# Fitting an antibody Fv to a LiaF-like domain

The surface we are trying to cover is a patch of strands and loops on the cell wall-active antibiotics response LiaF-like C-terminal domain-containing protein of Streptococcus oralis. Its loops are rich in phenylalanine and glycine, and the neighbouring strands carry several charged side chains.

The target sequence: MEVAFGDAKIYYDNAEMLGDFATLNIEVAFGNATVYVPQHWRVDLKVETSFGAAKADAPVAPTSKTLIIRGEVAFGKLGVVYVK

The starting Fv: VH: DVQLQESGPSLVKPSQTLSLTCSVTGDSVSIRQWSWIRKFPGNRLEYMGFVFYSGSTLYNPSLKSRISITRDTSKNQYYLDLNSVTTEDTATYYCANDDLDYWGQGTLVTVSA VL: DIVLTQSPATLSVTPGNSVSLSCRASQSVDDFLHWYQQKSHESPRLLIKYASELASGIPSRFSGSGSGTDFTLSINSVETEDFGMYFCQQAYNMQITFGGGTKLEIK

Here is the predicted structure of the unmutated complex.
């Protein structure tokens, strides 16, 4: 999924990951983008953030399920929040 | 250090396409985000758009699809095309890197009959 | 459209004194407000990111504050190299609006 403008929320809170890894490709041009993930996932944040900012909460617990987030953050901000 | 240099015509006639080149040294066009900005007479700045390292582009809506930003990674250059120019497009045009902390020196383009 | 209004248009100061430059947005831009300096015959230079984060290589006499609609760039003990134009820029939306600038000149 790509986020080009404005505020965006991406929800994986009820998702199931069939393999050990999944990749989200994202481009955040402006505004705030937030990705909500289950507590049993690990997020590997691999975005380019020269001007923009990207942060993830600390993982809640070790797991074999990893979401790799790749892409770019231009003028916006990207956040990752673990949810119950 | 990254260096950027704009090149292209200094005079363009109304209704033509303004085409500029930014030559980049000290960094790779294929791994960064690159911007075009212009400064009108009277010190007004306008951000025109940029290209993501993926090749995706994003443009200021005020340019109404007249703008195209492309790149040639083999030449380490990226380009601005602005279609259907008018005298209101007279400005100094700058290319800049993803942090907007390295800018070219700027090139004045005059749109005049 | 988001309009940025900078004041004053011109600010005269004796080197060694401190100044504050104002930027007001017509609607909230959260902290997506950036400051640039442009001296005569030079390209713009980024000073402050996200209202208050000092850009790399910028002297600590520069600082920024504010959020939402009201923002301030402060220069403590102005030096002779600080004279020039100062622009604010919002990057909250695609317009990426710049303010009209404040000219900082020697008194």
């Amino acid at each position: 999924m790509e986020v080009a403008f404005g505020d965006a929320k991406i929800y994986y809170d009820n998702a199931e990951m069939l393999g050990d890894f999944a990749t989200l490709n994202i481009e955040v041009a402006f505004g705030n983008a937030t990705v909500y993930v289950p507590q049993h996932w690990r997020v590997d944040l691999k975005v380019e953030t020269s001007f923009g900012a990207a942060k993830a909460d600390a993982p809640v617990a070790p797991t074999s399920k990893t979401l790799i987030i790749r892409g770019e953050v231009a003028f916006g901000k990207l956040g990752v929040v673990y949810v119950k | 250090d990254v260096q950027l240099q704009e090149s292209g015509p200094s005079l363009v006639k109304p209704s033509q396409t303004l085409s500029l080149t930014c030559s980049v040294t000290g960094d790779s066009v294929s791994i960064r985000q690159w911007s075009w900005i212009r400064k009108f007479p009277g010190n007004r700045l306008e951000y025109m758009g940029f290209v993501f390292y993926s090749g995706s582009t994003l443009y200021n809506p005020s340019l109404k699809s007249r703008i195209s930003i492309t790149r040639d990674t083999s030449k380490n250059q990226y380009y601005l095309d602005l279609n259907s120019v008018t005298t209101e497009d007279t400005a100094t045009y700058y290319c800049a890197n993803d942090d907007l902390d390295y800018w070219g020196q700027g090139t004045l383009v005059t749109v005049s009959a | 459209d988001i309009v940025l209004t900078q004041s004053p248009a011109t600010l005269s100061v004796t080197p060694g004194n401190s100044v504050s430059l104002s930027c007001r947005a017509s609607q909230s831009v959260d902290d997506f407000l950036h400051w640039y300096q442009q001296k005569s015959h030079e390209s713009p230079r980024l000073l402050i990111k996200y209202a208050s984060e000092l850009a790399s290589g910028i002297p600590s006499r520069f600082s920024g504050s504010g959020s939402g609609t009201d923002f301030t760039l402060s220069i403590n003990s102005v030096e002779t190299e600080d004279f020039g134009m100062y622009f604010c820029q919002q990057a909250y939306n695609m317009q990426i609006t710049f303010g009209g600038g404040t000219k900082l000149e020697i008194k």

Numbering runs sequentially along each chain, with no antibody scheme, and binder residues are marked VH or VL. Every structure and binding outcome here is a computational estimate, and none has been measured. We compare each variant with the parent sequence, meaning the best design so far.

## Around the binding loops

We begin with VH L58Y, VL H34N and VL Y92L, which together are predicted to weaken binding. They lie in CDR-H2, CDR-L1 and CDR-L3. Neither the start nor this variant docks convincingly, so contacts cannot tell us why.

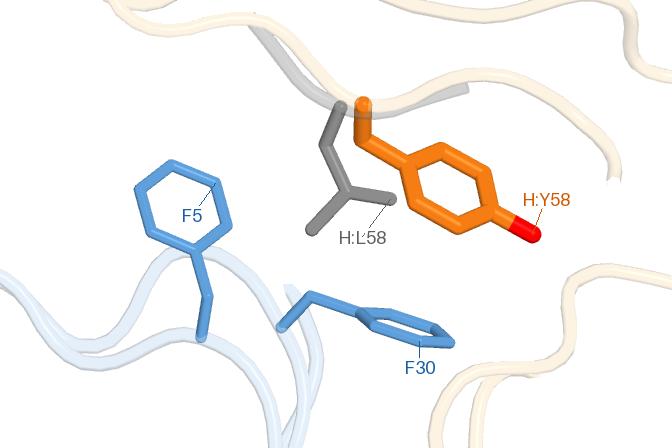
VH L58Y near target F5 and F30, with the old binder overlaid on the new pose; in close-ups, old side chains are gray, new ones orange and target residues blue. Only one of the repeated predictions is pictured each time, with dashes for its possible hydrogen bonds; some don't hold up in repeat predictions, and the text doesn't count them.

VL F32Y, in CDR-L1, is also predicted to weaken binding. It adds just a hydroxyl, but with no reliable pose we cannot say what that group meets.

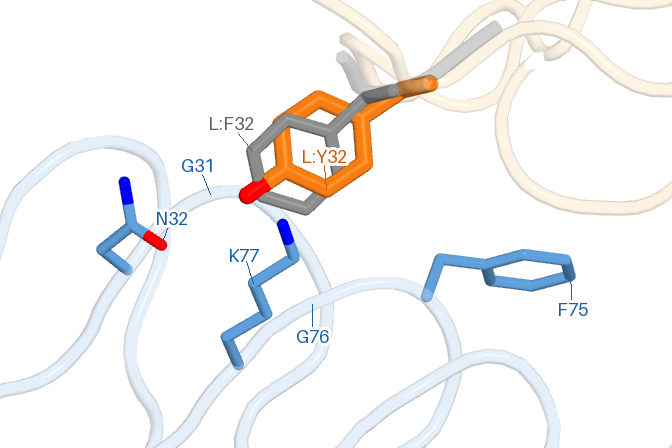
VL F32Y with target G31, N32, F75, G76 and K77.

For VH S54N, VH D98P and VL D31R, the prediction is again weaker binding. Two acids disappear and CDR-H3 receives a rigid proline, but the placement remains too uncertain to interpret.

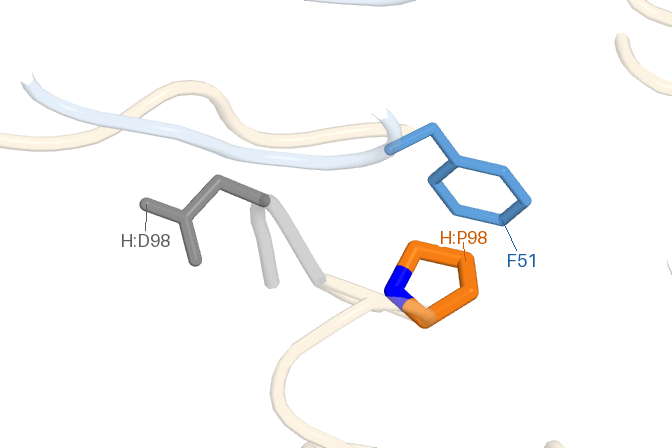
VH D98P near target F51, with the old binder overlaid on the new pose.

Pairing VH D99Y in CDR-H3 with VL I96V in CDR-L3 is predicted to weaken binding too. There are still no trustworthy contacts to read, and we keep the starting sequence.

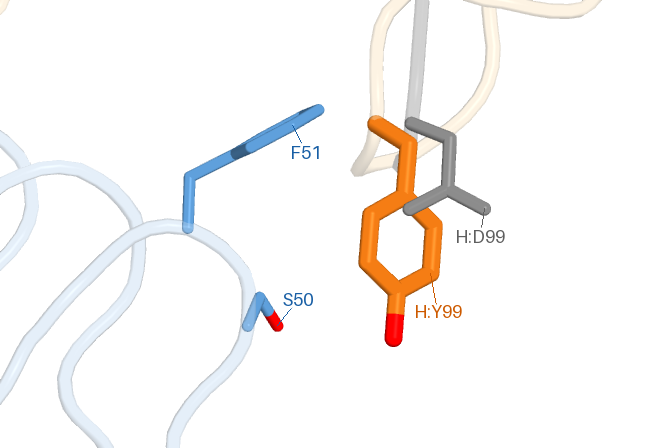
VH D99Y with target S50 and F51.

## CDR-H2 and its neighbours

The single substitution VH Y53I is predicted to strengthen binding, and it becomes the parent sequence. A credible pose now appears: the isoleucine rests against target E48 and E72, and its backbone hydrogen-bonds to E72. Perhaps a compact side chain fits beside these glutamates more easily than a ring, though we have no dependable tyrosine pose for comparison.

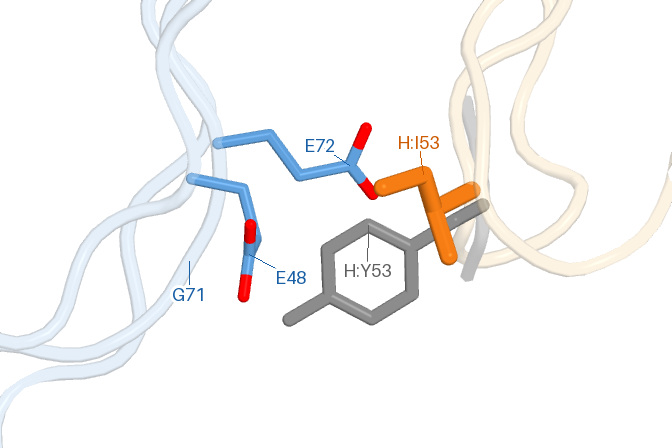
VH Y53I with target E48, G71 and E72.

Add VH L58F and VH D98N, and binding is predicted to strengthen greatly. At VH 58, leucine lies against target F5 and A29, whereas phenylalanine meets F5 and F30, forming an aromatic cluster. At VH 98, the contact moves from target S50 to F75, and a neutral amide plausibly suits that nonpolar neighbour better than an acid would. A few contacts go elsewhere, including hydrogen bonds from VL Y50. We carry both substitutions forward, unable to divide the credit.

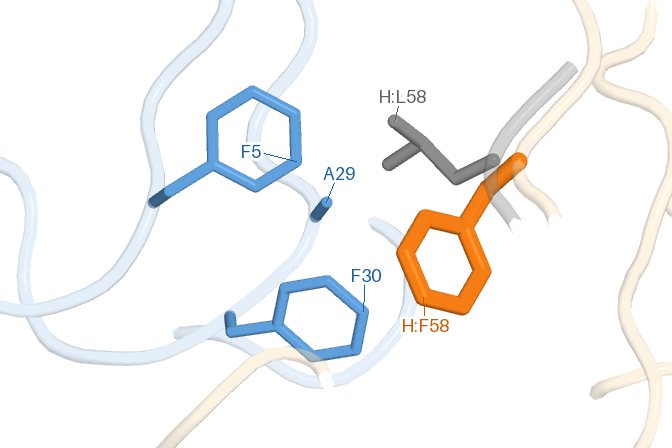
VH L58F with target F5, A29 and F30.

VL M94G is predicted to weaken binding. This CDR-L3 methionine leans on the same target pair, F5 and F30, and glycine hardly reaches them. Losing that nonpolar cover is a likely cost, although contacts also shift elsewhere.

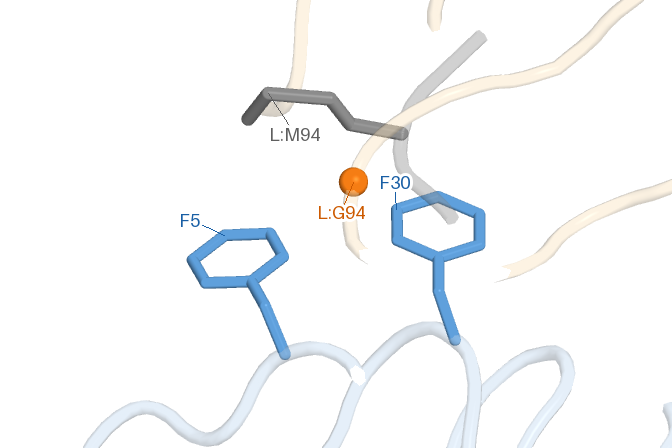
VL M94G with target F5 and F30.

With VH F50Y, binding is predicted to weaken sharply. The phenylalanine sits against target A74; tyrosine keeps that contact, adds A29 and F75, and hydrogen-bonds to the backbone of A29. That looks like a gain, so the contacts do not explain the result. One possibility is that burying a hydroxyl here costs more than the bond repays.

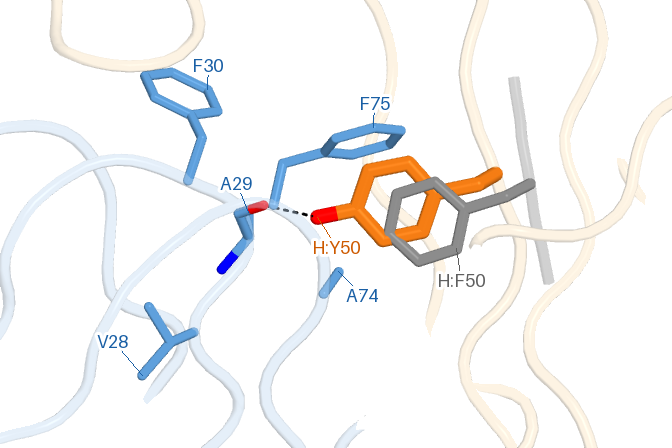
VH F50Y with target V28, A29, F30, A74 and F75.

VH S56Y with VL D30K leaves predicted binding essentially unchanged. The lysine replaces an aspartate uncomfortably near target D7 and forms a salt bridge with it, but gives up a hydrogen bond to N32. The tyrosine trades serine's hydrogen bond to target E27 for packing on V3. Gains and losses may cancel, and the parent sequence stays.

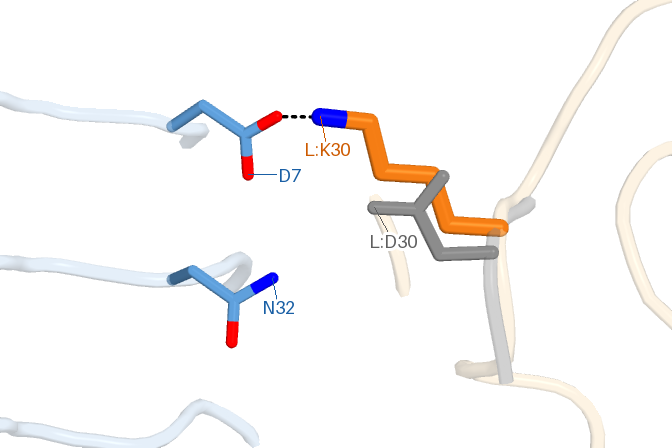
VL D30K with target D7 and N32.

## CDR-H3 and CDR-H1

VH F50Y returns alongside VH L100Y, and the pair is predicted to weaken binding severely. VH Y50 makes the same contacts as before. In CDR-H3, the leucine touches both target F51 and F75, while its replacement keeps only F75. Since VH F50Y fares so poorly alone, we cannot tell what the second substitution costs.

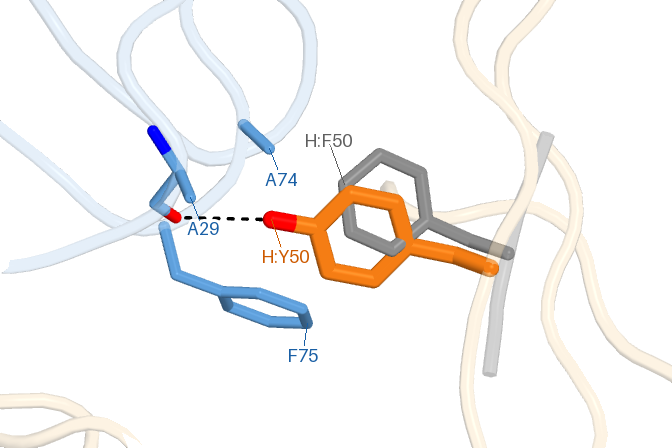
VH F50Y with target A29, A74 and F75.

Combining VH Q33D and VH F52H is predicted to weaken binding greatly, and the pose becomes unreliable. In the parent sequence, VH Q33 of CDR-H1 hydrogen-bonds to target S50, E72 and the backbone of V73, and touches A74. VH F52 lies across target E27, A29 and E72. A shorter, acidic residue near E72 and a smaller, more polar ring could each disturb this arrangement.

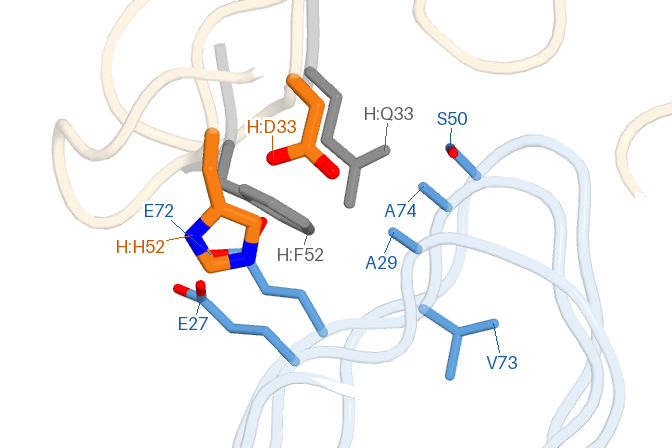
VH Q33D and VH F52H, overlaid on the earlier design's pose, with target E27, A29, S50, E72, V73 and A74.

Weaker binding is also predicted for VH Q33W with VH N98E. Tryptophan packs against target A74 and F75 but makes none of glutamine's hydrogen bonds. The glutamate leaves target F75 to hydrogen-bond with S50. Extra bulk seems a poor exchange for the polar network, though either substitution could be responsible.

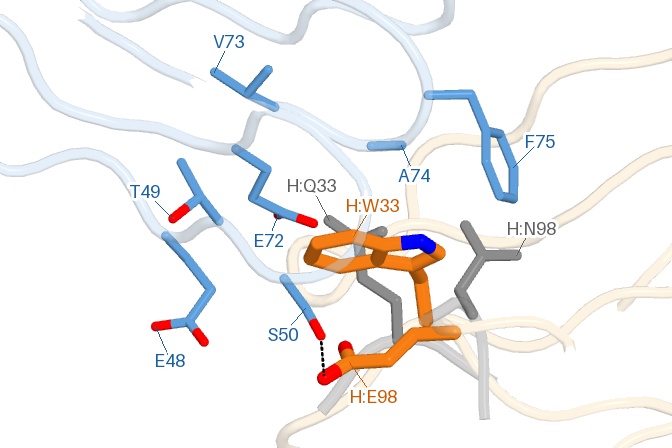
VH Q33W and VH N98E with target E48, S50, E72, V73, A74 and F75.

Now we see VH D99Y alone, and it is predicted to weaken binding. Both residues pack against target S50, but the aspartate hydrogen-bonds to the backbone of F51 and the tyrosine to that of T49. This suggests that the short side chain's hold on the F51 loop is worth keeping.

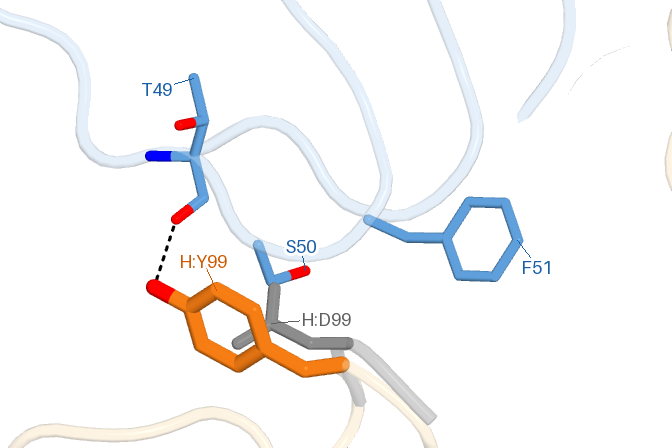
VH D99Y with target T49, S50 and F51.

Together, VH N98V, VH L100I and VL A91V are predicted to weaken binding. VH V98 extends its packing from target F75 to S50 and A74, while VH I100 keeps F51 but loses F75. VL 91 touches F75 either way. Two hydrogen bonds to the target backbone vanish elsewhere, so these beta-branched side chains may fit awkwardly around the loops.

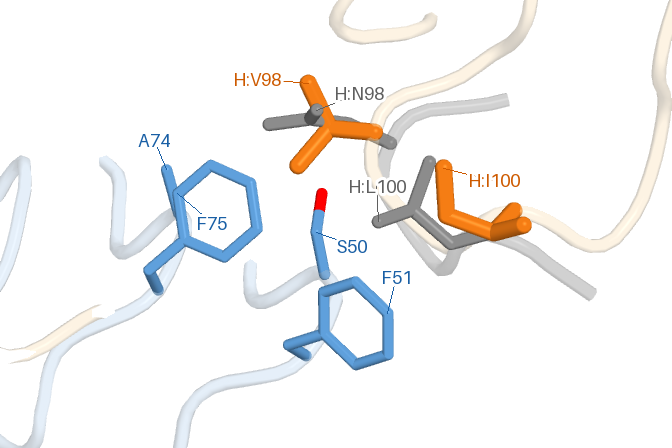
VH N98V and VH L100I with target S50, F51, A74 and F75.

## The light chain and the glutamate edge

VL F32Y, VL A91S and VL Q95G are jointly predicted to strengthen binding, giving us a new parent sequence. The tyrosine preserves phenylalanine's packing on target G31, N32, G76 and K77, and adds a hydrogen bond to the backbone of G31. The serine exchanges packing on target F75 for a bond to its backbone, and also bonds main chain to main chain with G31. The glycine only grazes target F30, where glutamine has no lasting contact. VL D30 also loses its close approach to target D7 and its bond to N32.

Glycine-rich loops leave their backbone accessible, which may be why hydroxyls suit this spot. Remember, though, that VL F32Y alone fares worse in the starting sequence, so we credit only the combination.

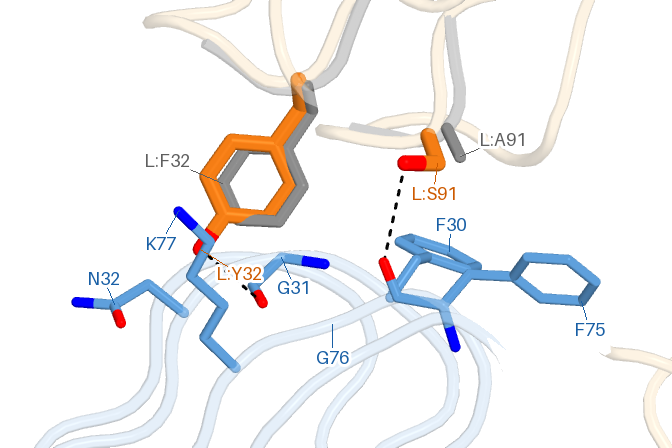
VL F32Y and VL A91S with target F30, G31, N32, F75, G76 and K77.

The variant with VH S54K, VL A51T and VL S52T is predicted to weaken binding. Lysine forms a salt bridge with target E27 and keeps the backbone bond to E72, but sacrifices serine's side-chain hydrogen bonds to both glutamates. The two CDR-L2 positions have no persistent target contact before or after. VL S91 also loses its bond to target G31, so the damage may reach beyond one site.

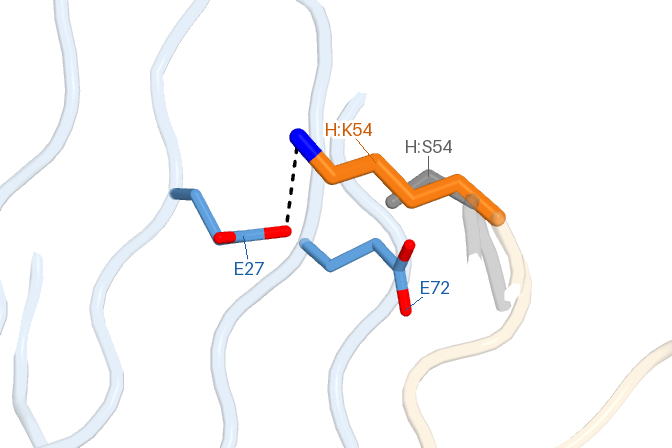
VH S54K with target E27 and E72.

For VH Q33V with VH I53R, binding is predicted to weaken considerably. Arginine retains isoleucine's contacts and adds a salt bridge to target E72. Valine, however, scarcely reaches E72 and loses all of glutamine's hydrogen bonds. That loss is a plausible cause, and the new charge pair does not rescue the variant.

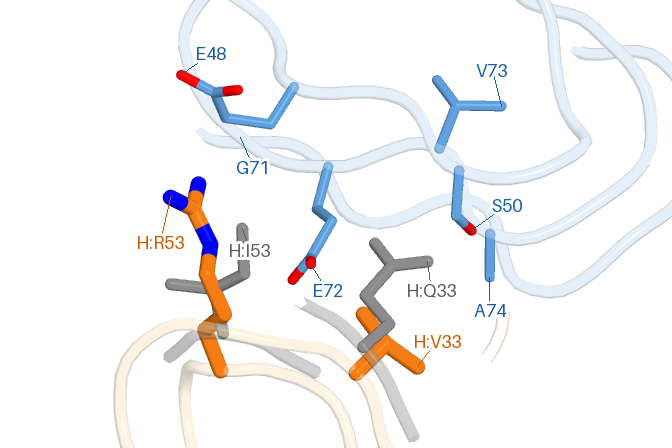
VH I53R and VH Q33V with target E48, S50, E72, V73 and A74.

VH I53S and VH N98Q together are predicted to weaken binding by a wide margin. Serine adds a hydrogen bond to target E72 but gives up packing on E48 and E72. The longer amide at VH 98 contacts target S50 instead of F75. VH Q33 also loses its bonds to target S50 and E72, suggesting that these neighbouring positions depend on one another.

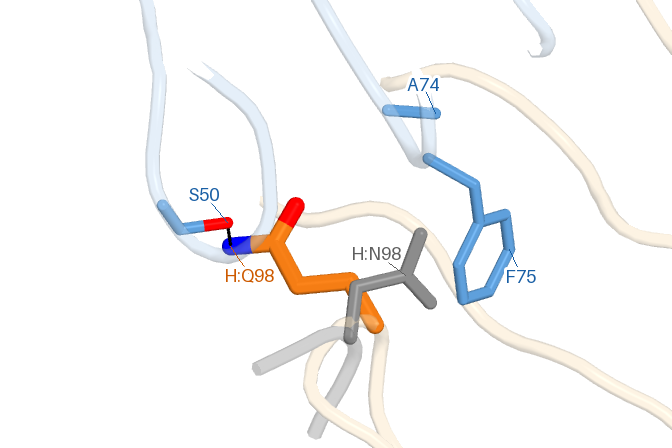
VH N98Q with target S50, A74 and F75.

## What this surface asks of a binder

The best design carries VH Y53I, L58F and D98N with VL F32Y, A91S and Q95G. It is predicted to bind far more strongly than the start, with moderate confidence in the modelled interface.

Its sequence: VH: DVQLQESGPSLVKPSQTLSLTCSVTGDSVSIRQWSWIRKFPGNRLEYMGFVFISGSTFYNPSLKSRISITRDTSKNQYYLDLNSVTTEDTATYYCANNDLDYWGQGTLVTVSA VL: DIVLTQSPATLSVTPGNSVSLSCRASQSVDDYLHWYQQKSHESPRLLIKYASELASGIPSRFSGSGSGTDFTLSINSVETEDFGMYFCQQSYNMGITFGGGTKLEIK

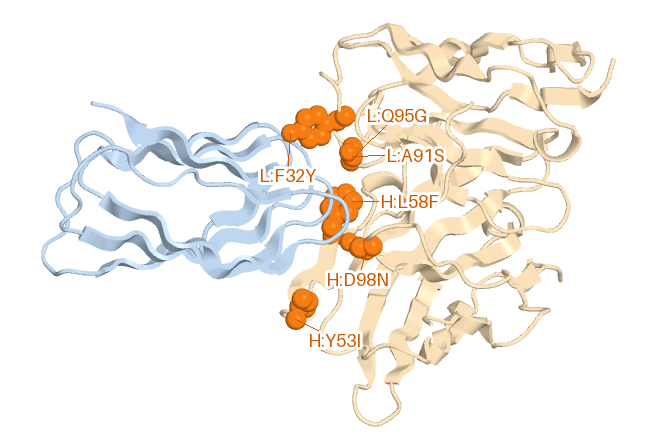
The whole final complex, with the target pale blue, the binder pale orange and side chains that differ from the start as orange spheres.

The predictions favor nonpolar cover for the target's phenylalanines. VH F58 meets F5 and F30; VH Y47, VH F50 and VL I96 gather around F75; and VH L100 spans F75 and F51, which VL H34, L46, K49 and Y50 also surround. They favor keeping methionine at VL 94 over glycine, and asparagine at VH 98 beside target F75.

Around that packing, they favor well-placed hydrogen bonds. VH D99, VL Y32 and VL S91 engage the target's loop backbone, while VL D31 pairs with target K77. At the glutamates, the preferred side chains are neutral: glutamine at VH 33, serine at VH 54, and packing from VH F52 and VH I53.

The things to avoid, on these predictions, are tyrosine at VH 50 or VH 99 and combinations that disrupt the VH Q33 network. None of the variants that adds a salt bridge improves predicted binding, so an extra charge pair is no reason to surrender a close fit.